The starting design is a 116-residue nanobody (VHH) modelled against a gamma-butyrobetaine hydroxylase-like N-terminal domain-containing protein from Alphaproteobacteria. All structures here are computed, and every effect on binding is a prediction drawn from them, not a measurement.

Target sequence: MSSNRNKKKYPLEISYSKKNKTLTVFFSNDENYKLSAEYLRISSPSAEVQTHNPQTRLFVPGKRYVDISNIEKVGNYAIRIVFNDGHDTGIYTWEYLYELGSDFEKNWNTYTKGLEKRNLSRELG

Starting nanobody: EVQLVESGGGLVQAGGSLRLFCAASGFTVSSYPMAWLRQAPGKRREWVALITTDGSTHYADSVKDRFTISRDNAKNTVSLQMNSLKPEDTAIYFCARVYGNDLDLWGQGTQVTVSS

Predicted starting complex, target first:
Amino acid sequence: MSSNRNKKKYPLEISYSKKNKTLTVFFSNDENYKLSAEYLRISSPSAEVQTHNPQTRLFVPGKRYVDISNIEKVGNYAIRIVFNDGHDTGIYTWEYLYELGSDFEKNWNTYTKGLEKRNLSRELG
Amino acid sequence: EVQLVESGGGLVQAGGSLRLFCAASGFTVSSYPMAWLRQAPGKRREWVALITTDGSTHYADSVKDRFTISRDNAKNTVSLQMNSLKPEDTAIYFCARVYGNDLDLWGQGTQVTVSS
Repeated sequence: MSSNRNKKKYPLEISYSKKNKTLTVFFSNDENYKLSAEYLRISSPSAEVQTHNPQTRLFVPGKRYVDISNIEKVGNYAIRIVFNDGHDTGIYTWEYLYELGSDFEKNWNTYTKGLEKRNLSRELG
Repeated sequence: EVQLVESGGGLVQAGGSLRLFCAASGFTVSSYPMAWLRQAPGKRREWVALITTDGSTHYADSVKDRFTISRDNAKNTVSLQMNSLKPEDTAIYFCARVYGNDLDLWGQGTQVTVSS
């Protein structure tokens, strides 16, 4: 039986490399994840989908070269990321950042396959 | 239908106080993290305050110790008490809901103008 199930994982350090367009998150459990601006962007779907059709827009195309314009720390709770394409609604909790890091291969495969099925691309149109 | 409506904005002199209200319909405010953001002319939107479902509160450094976010579950409202107002607090203030990892629902905003 794992005794660590309830331990809270939180960042000890968050930094962004403009050169590499990557956010690095170093967690309290010594795990270190590098999250690209593109990956963060496609992981923050639009807020326009509400009650009418709850199925999310999962496959945002054309974000290969997106960059982060600003990062705001939201207390000891989350970061808010503003992207250079104007998207500013993303709230990334510590738990979500950890999930994005640990589930990258699964999430990225789902995303790229979703684009392919829809004849969409990571490239600018 | 889900909706947020802000009120309580207006003109106030520097050093004064103002209380904003955010009325929610179609959902329960205590079931989601709720936030205040603001946008001054020519500036990007910035977050101001957030209250989590468990009642924890978080503030931008620029407003910490001057602003207080609170929730009234009986009225299904969120409010922002703003004290010691400064001209740089002049902005349109928006109430927003966090659903999943996104600010998915926004009000129309209420104007706050702080004169010197």

Numbering is sequential along each chain and follows no antibody scheme. Binder CDR3 runs along target T89 and I91, pairing backbone to backbone through L103 and N101, while D102 hydrogen-bonds to T89. In CDR2, L50, T52 and H58 cover the target stretch from V74 to Y77. The framework also contributes: binder R45 forms a salt bridge with target D88, and binder W47 lies against target K73 and V74.

Each variant is built on the best design so far, called the reference, and its changes are kept only if it improves on it. All changes are to the binder.

## Variant 1

With L50Y, N101M, L103Y and L105S, predicted affinity decreases sharply. The model cannot place the nanobody reliably. Binder N101 and L103 supply the CDR3 backbone pairing, and L50 rests on target V74 and Y77. Bulky tyrosines may crowd these surfaces, but the four changes cannot be separated.

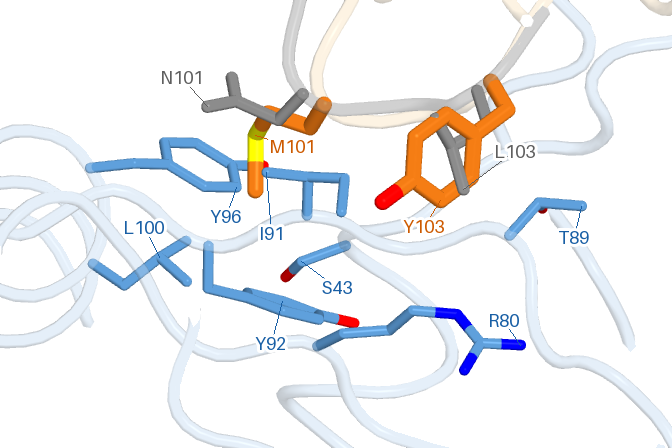
N101M and L103Y laid onto the earlier pose near target T89, I91 and Y96, with old side chains gray, new ones orange and target residues blue. The close-ups each come from a single predicted structure, whose polar contacts are dashed; the discussion ignores those that don't recur across predictions.

## Variant 2

G100E and N101H make the modelled interaction stronger. In CDR3, H101 keeps the backbone hydrogen bond to target I91 and the contact with Y96, while position 100 has no lasting contact before or after. Binder V98 now also touches I91. The histidine ring may suit the aromatic Y96, or replacing glycine may steady the loop. Both changes enter the reference.

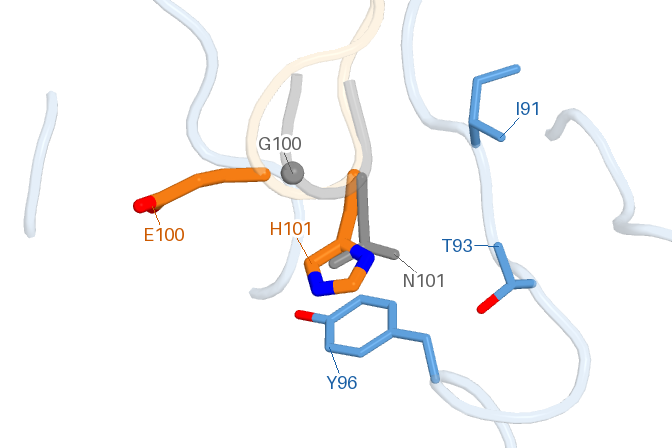
N101H and G100E with target I91, T93 and Y96.

## Variant 3

H58L with L103N brings a large predicted loss, and no dependable binding arrangement emerges. The pair removes the CDR2 ring lying on target G75 and Y77 and puts a polar amide where leucine covers target T89 and I91. Losing that nonpolar cover is a plausible cause, though either change could contribute.

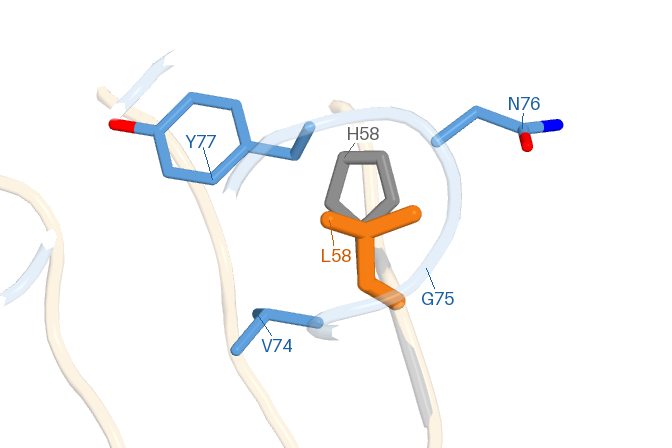
H58L laid onto the earlier pose beside target V74, G75, N76 and Y77.

## Variant 4

The modelled interaction becomes much weaker with H101T and D102L. The nanobody's placement is now uncertain. In the reference, binder D102 hydrogen-bonds to target S44 and T89, which a leucine side chain cannot do. Threonine at 101 also offers less surface to target Y96 than histidine.

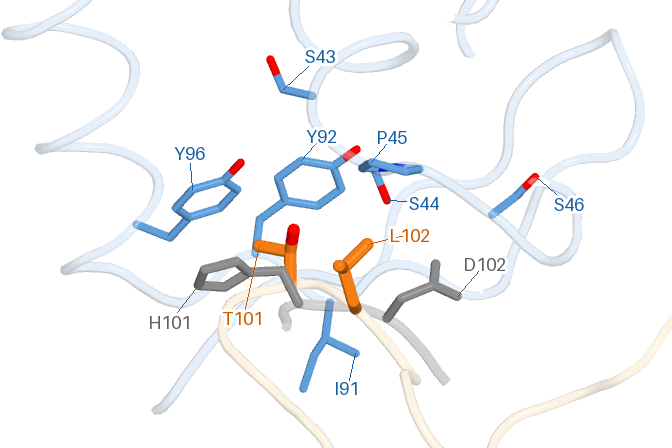
D102L and H101T with target S44, S46, I91 and Y96.

## Variant 5

L50F and D102L together decrease predicted affinity steeply. Again the complex is not modelled with confidence. L50F enlarges the side chain over target V74 and Y77, but D102L is the change shared with variant 4, which suggests that the target's hydroxyl groups need a polar partner here.

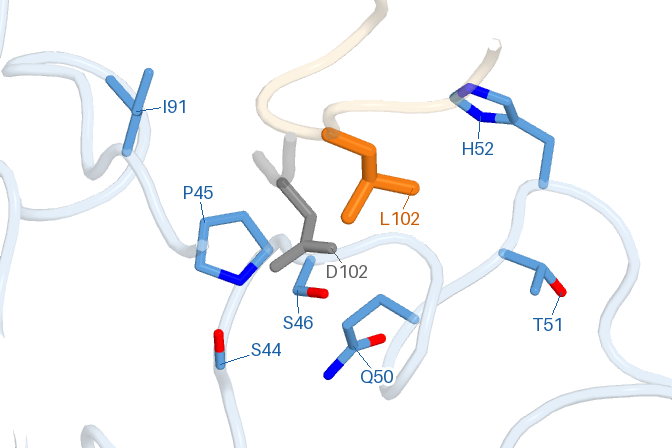
D102L beside target S44, P45 and S46.

## Variant 6

Combining T52N, V98P, H101N and D102E produces a large predicted loss. No reliable pose remains. The changes affect the contact of binder T52 with target Y77 and three CDR3 positions at once. H101N restores the starting residue and D102E preserves the charge, whereas proline at 98 could distort the loop beside target I91. The cause is unresolved.

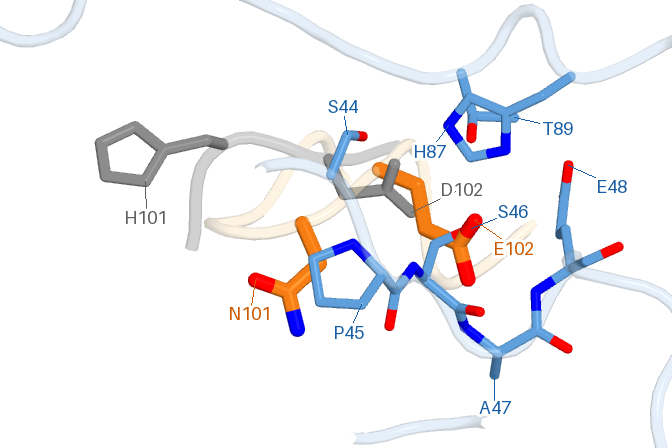
H101N and D102E laid onto the earlier pose near target S44, H87 and T89.

## Variant 7

Predicted affinity increases with L50F, T52I, H58F and D102E. Binder F50 keeps target V74 and Y77 and reaches I91, F58 adds V74 to its contacts with G75 and Y77, and I52 stays on Y77. E102 preserves the hydrogen bonds to target S44 and T89. In the framework, E46 no longer sits near the like-charged target E72, although W47 loses its backbone hydrogen bond to that residue.

Broader hydrophobic coverage by CDR2 probably helps, but no single change can be credited. L50F and D102E both appeared in earlier losses, so a losing combination does not rule out its parts. All four changes join the reference.

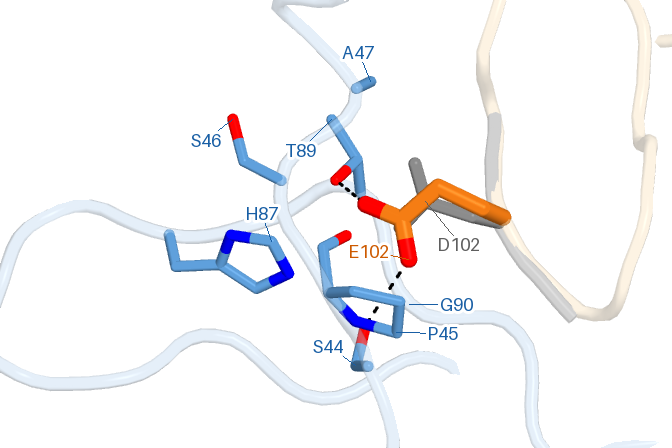
D102E with target S44, H87 and T89.

## Variant 8

I52L, F58I, V98D and D104N leave predicted affinity essentially unchanged. Binder L52 still meets target Y77, and I58 holds V74 and Y77 but gives up G75. D98 stays against target I91 and adds a hydrogen bond to Y77, while position 104 still only grazes target A47. Small gains and losses may cancel, and the changes are not kept.

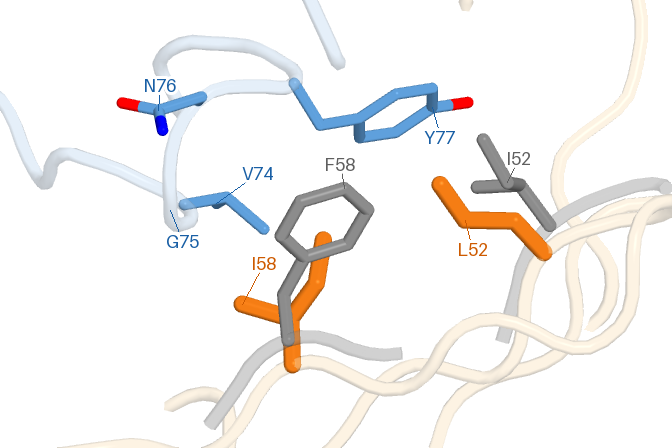
F58I and I52L against target V74, G75, N76 and Y77.

## Variant 9

A large predicted loss follows L103V and D104Y. The model finds no convincing way to seat the nanobody. Valine is nonpolar, but it is shorter than leucine and branches next to the backbone, so it may fit target T89 and I91 poorly. The tyrosine also adds bulk at a position that only skims target A47.

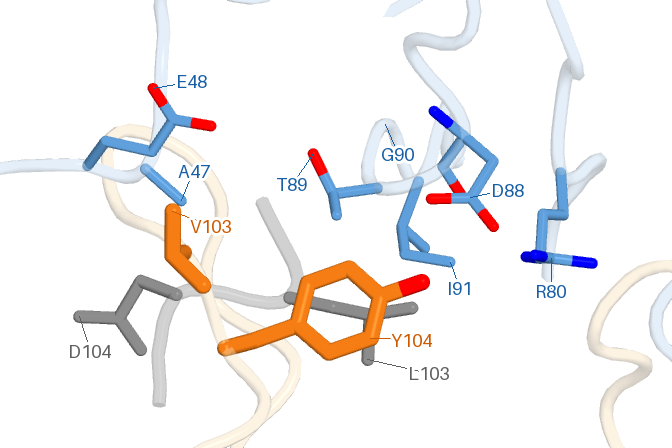
D104Y and L103V laid onto the earlier pose near target A47, T89 and I91.

## Variant 10

F58W and D104L make the modelled interaction far weaker, leaving its geometry uncertain. Tryptophan may be too large for the place F58 occupies on target V74, G75 and Y77. Alternatively, the largely exposed position 104 may disfavor a hydrophobic residue, which would also fit variant 9.

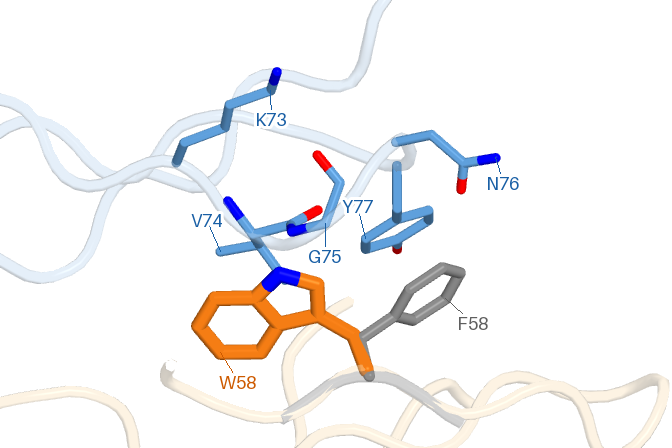
F58W laid onto the earlier pose beside target K73, V74, G75 and Y77.

## Variant 11

With F58H and L103G, predicted affinity falls a long way. No trustworthy complex is obtained. Histidine at 58 was compatible with the starting pose, so L103G is the likelier cause. Glycine removes the side chain covering target T89 and I91 and may loosen the paired backbone.

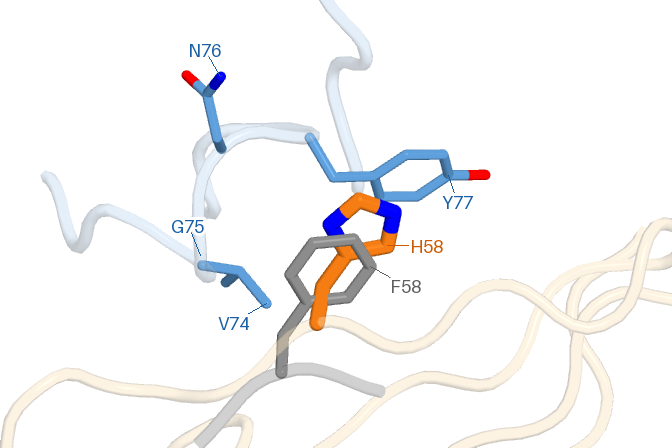
F58H with target V74, G75, N76 and Y77.

## Variant 12

F50R and F58Y result in a large predicted loss. The nanobody has no well-defined position on the target. Arginine brings a charge to the nonpolar patch of target V74, Y77 and I91, near the positive target R80, which is probably costly. The added hydroxyl at 58 is not assessed on its own.

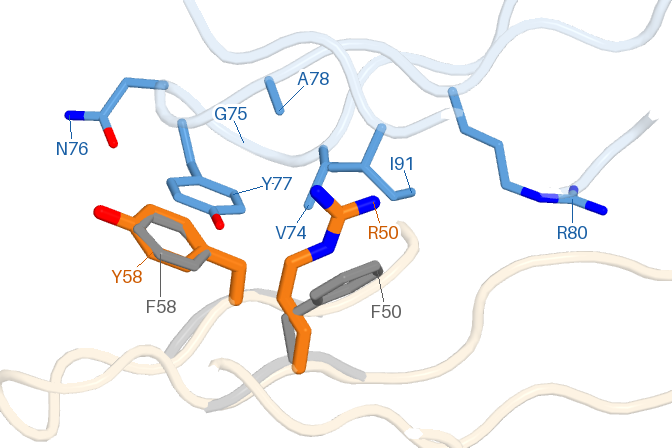
F58Y and F50R laid onto the earlier pose near target V74, Y77, R80 and I91.

## Variant 13

D104K and L105F yield a predicted gain. Binder K104 brushes target A47 much as the aspartate did. F105 makes faint contact with target T89 where leucine had no steady partner, and framework W106 loses its contact with T89. These small shifts do not explain the gain. Both CDR3 changes pass into the reference.

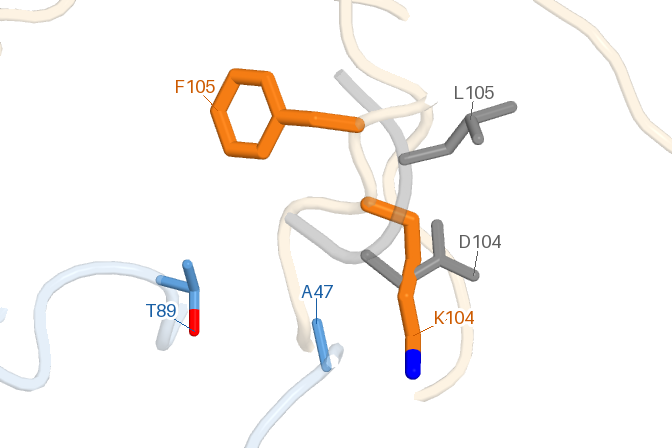
D104K and L105F with target A47 and T89.

## Variant 14

The modelled interaction gets weaker with F50M and E102T. Binder M50 keeps target V74 and Y77 but no longer reaches I91, and P33 in CDR1 loses its contact with Y77. T102 retains the hydrogen bond to target S44 and trades the one to T89 for one to the P45 backbone. Binder K104 also gains a bond to the target S46 backbone. The new polar contacts apparently do not make up for what is lost.

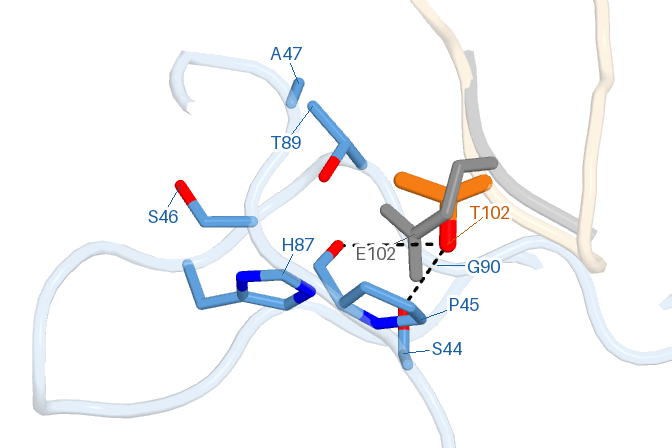
E102T among target S44, P45, A47 and T89.

## Variant 15

P33F and F58V decrease predicted affinity. Binder P33 rests on target Y77, whereas F33 only grazes T93. The smaller V58 loses target V74, and F50 slips off Y77. Binder W47 gains a hydrogen bond to target E72, but thinner packing around V74 and Y77 seems to outweigh it.

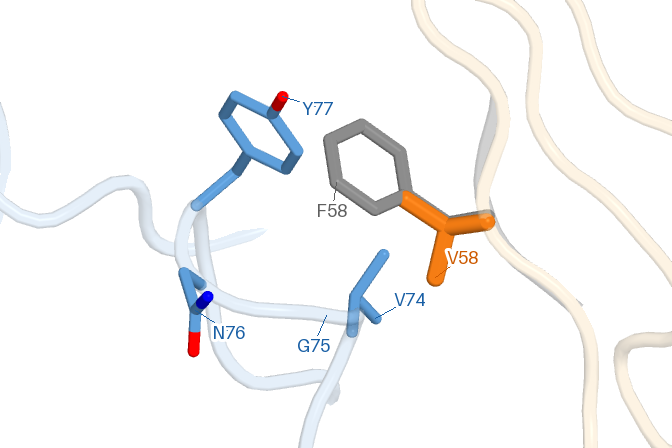
F58V beside target V74, G75, N76 and Y77.

## Variant 16

K104R with F105Y gives a predicted loss. Binder R104 now lies against target V49 but comes close to target R57, where the two positive charges may repel. Y105 loses the faint contact that phenylalanine made with target T89. Either could account for the result.

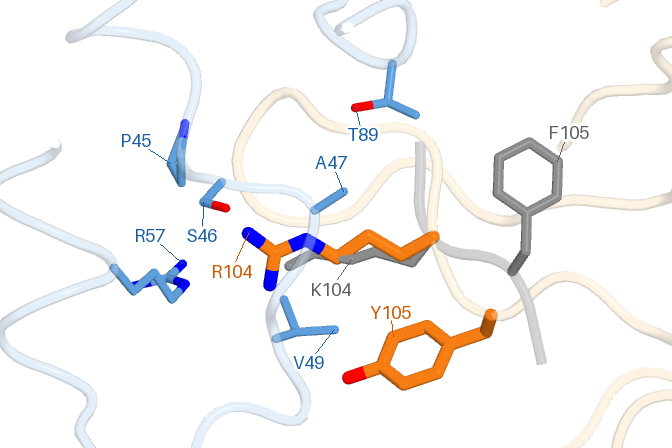
K104R and F105Y with target A47, V49, R57 and T89.

## The final design

Variant 13 is the best design overall, with a large predicted gain over the start and a confidently modelled interface. It carries L50F, T52I, H58F, G100E, N101H, D102E, D104K and L105F.

Final nanobody: EVQLVESGGGLVQAGGSLRLFCAASGFTVSSYPMAWLRQAPGKRREWVAFIITDGSTFYADSVKDRFTISRDNAKNTVSLQMNSLKPEDTAIYFCARVYEHELKFWGQGTQVTVSS

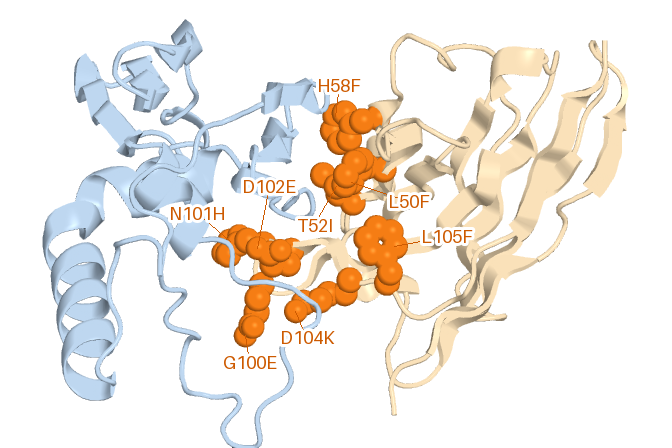
The final complex, with the target pale blue, the binder pale orange and side chains that differ from the start as orange spheres.

## What the target wants

The predictions favor nonpolar coverage of target V74, Y77 and I91, provided by binder F50, I52 and F58 with support from P33 and V98. Aliphatic alternatives at 52 and 58 are tolerated in one combination. Variants with arginine, tyrosine or methionine at 50, or with tryptophan, tyrosine or valine at 58, all show predicted losses.

In CDR3, the predictions favor backbone pairing with target T89 and I91, histidine at 101 against target Y96, and an acidic side chain at 102 that hydrogen-bonds to both S44 and T89. Leucine is the safest choice at 103, since every variant replacing it loses a reliable pose. Lysine at 104 with phenylalanine at 105 is the preferred pair, for reasons the contacts leave open. The framework salt bridge from R45 to target D88 persists, although its importance is untested.

The main things to avoid are leucine at 102, hydrophobic residues at 104 and an arginine reaching toward target R57. Because every variant combines changes, these preferences are inferences about individual positions.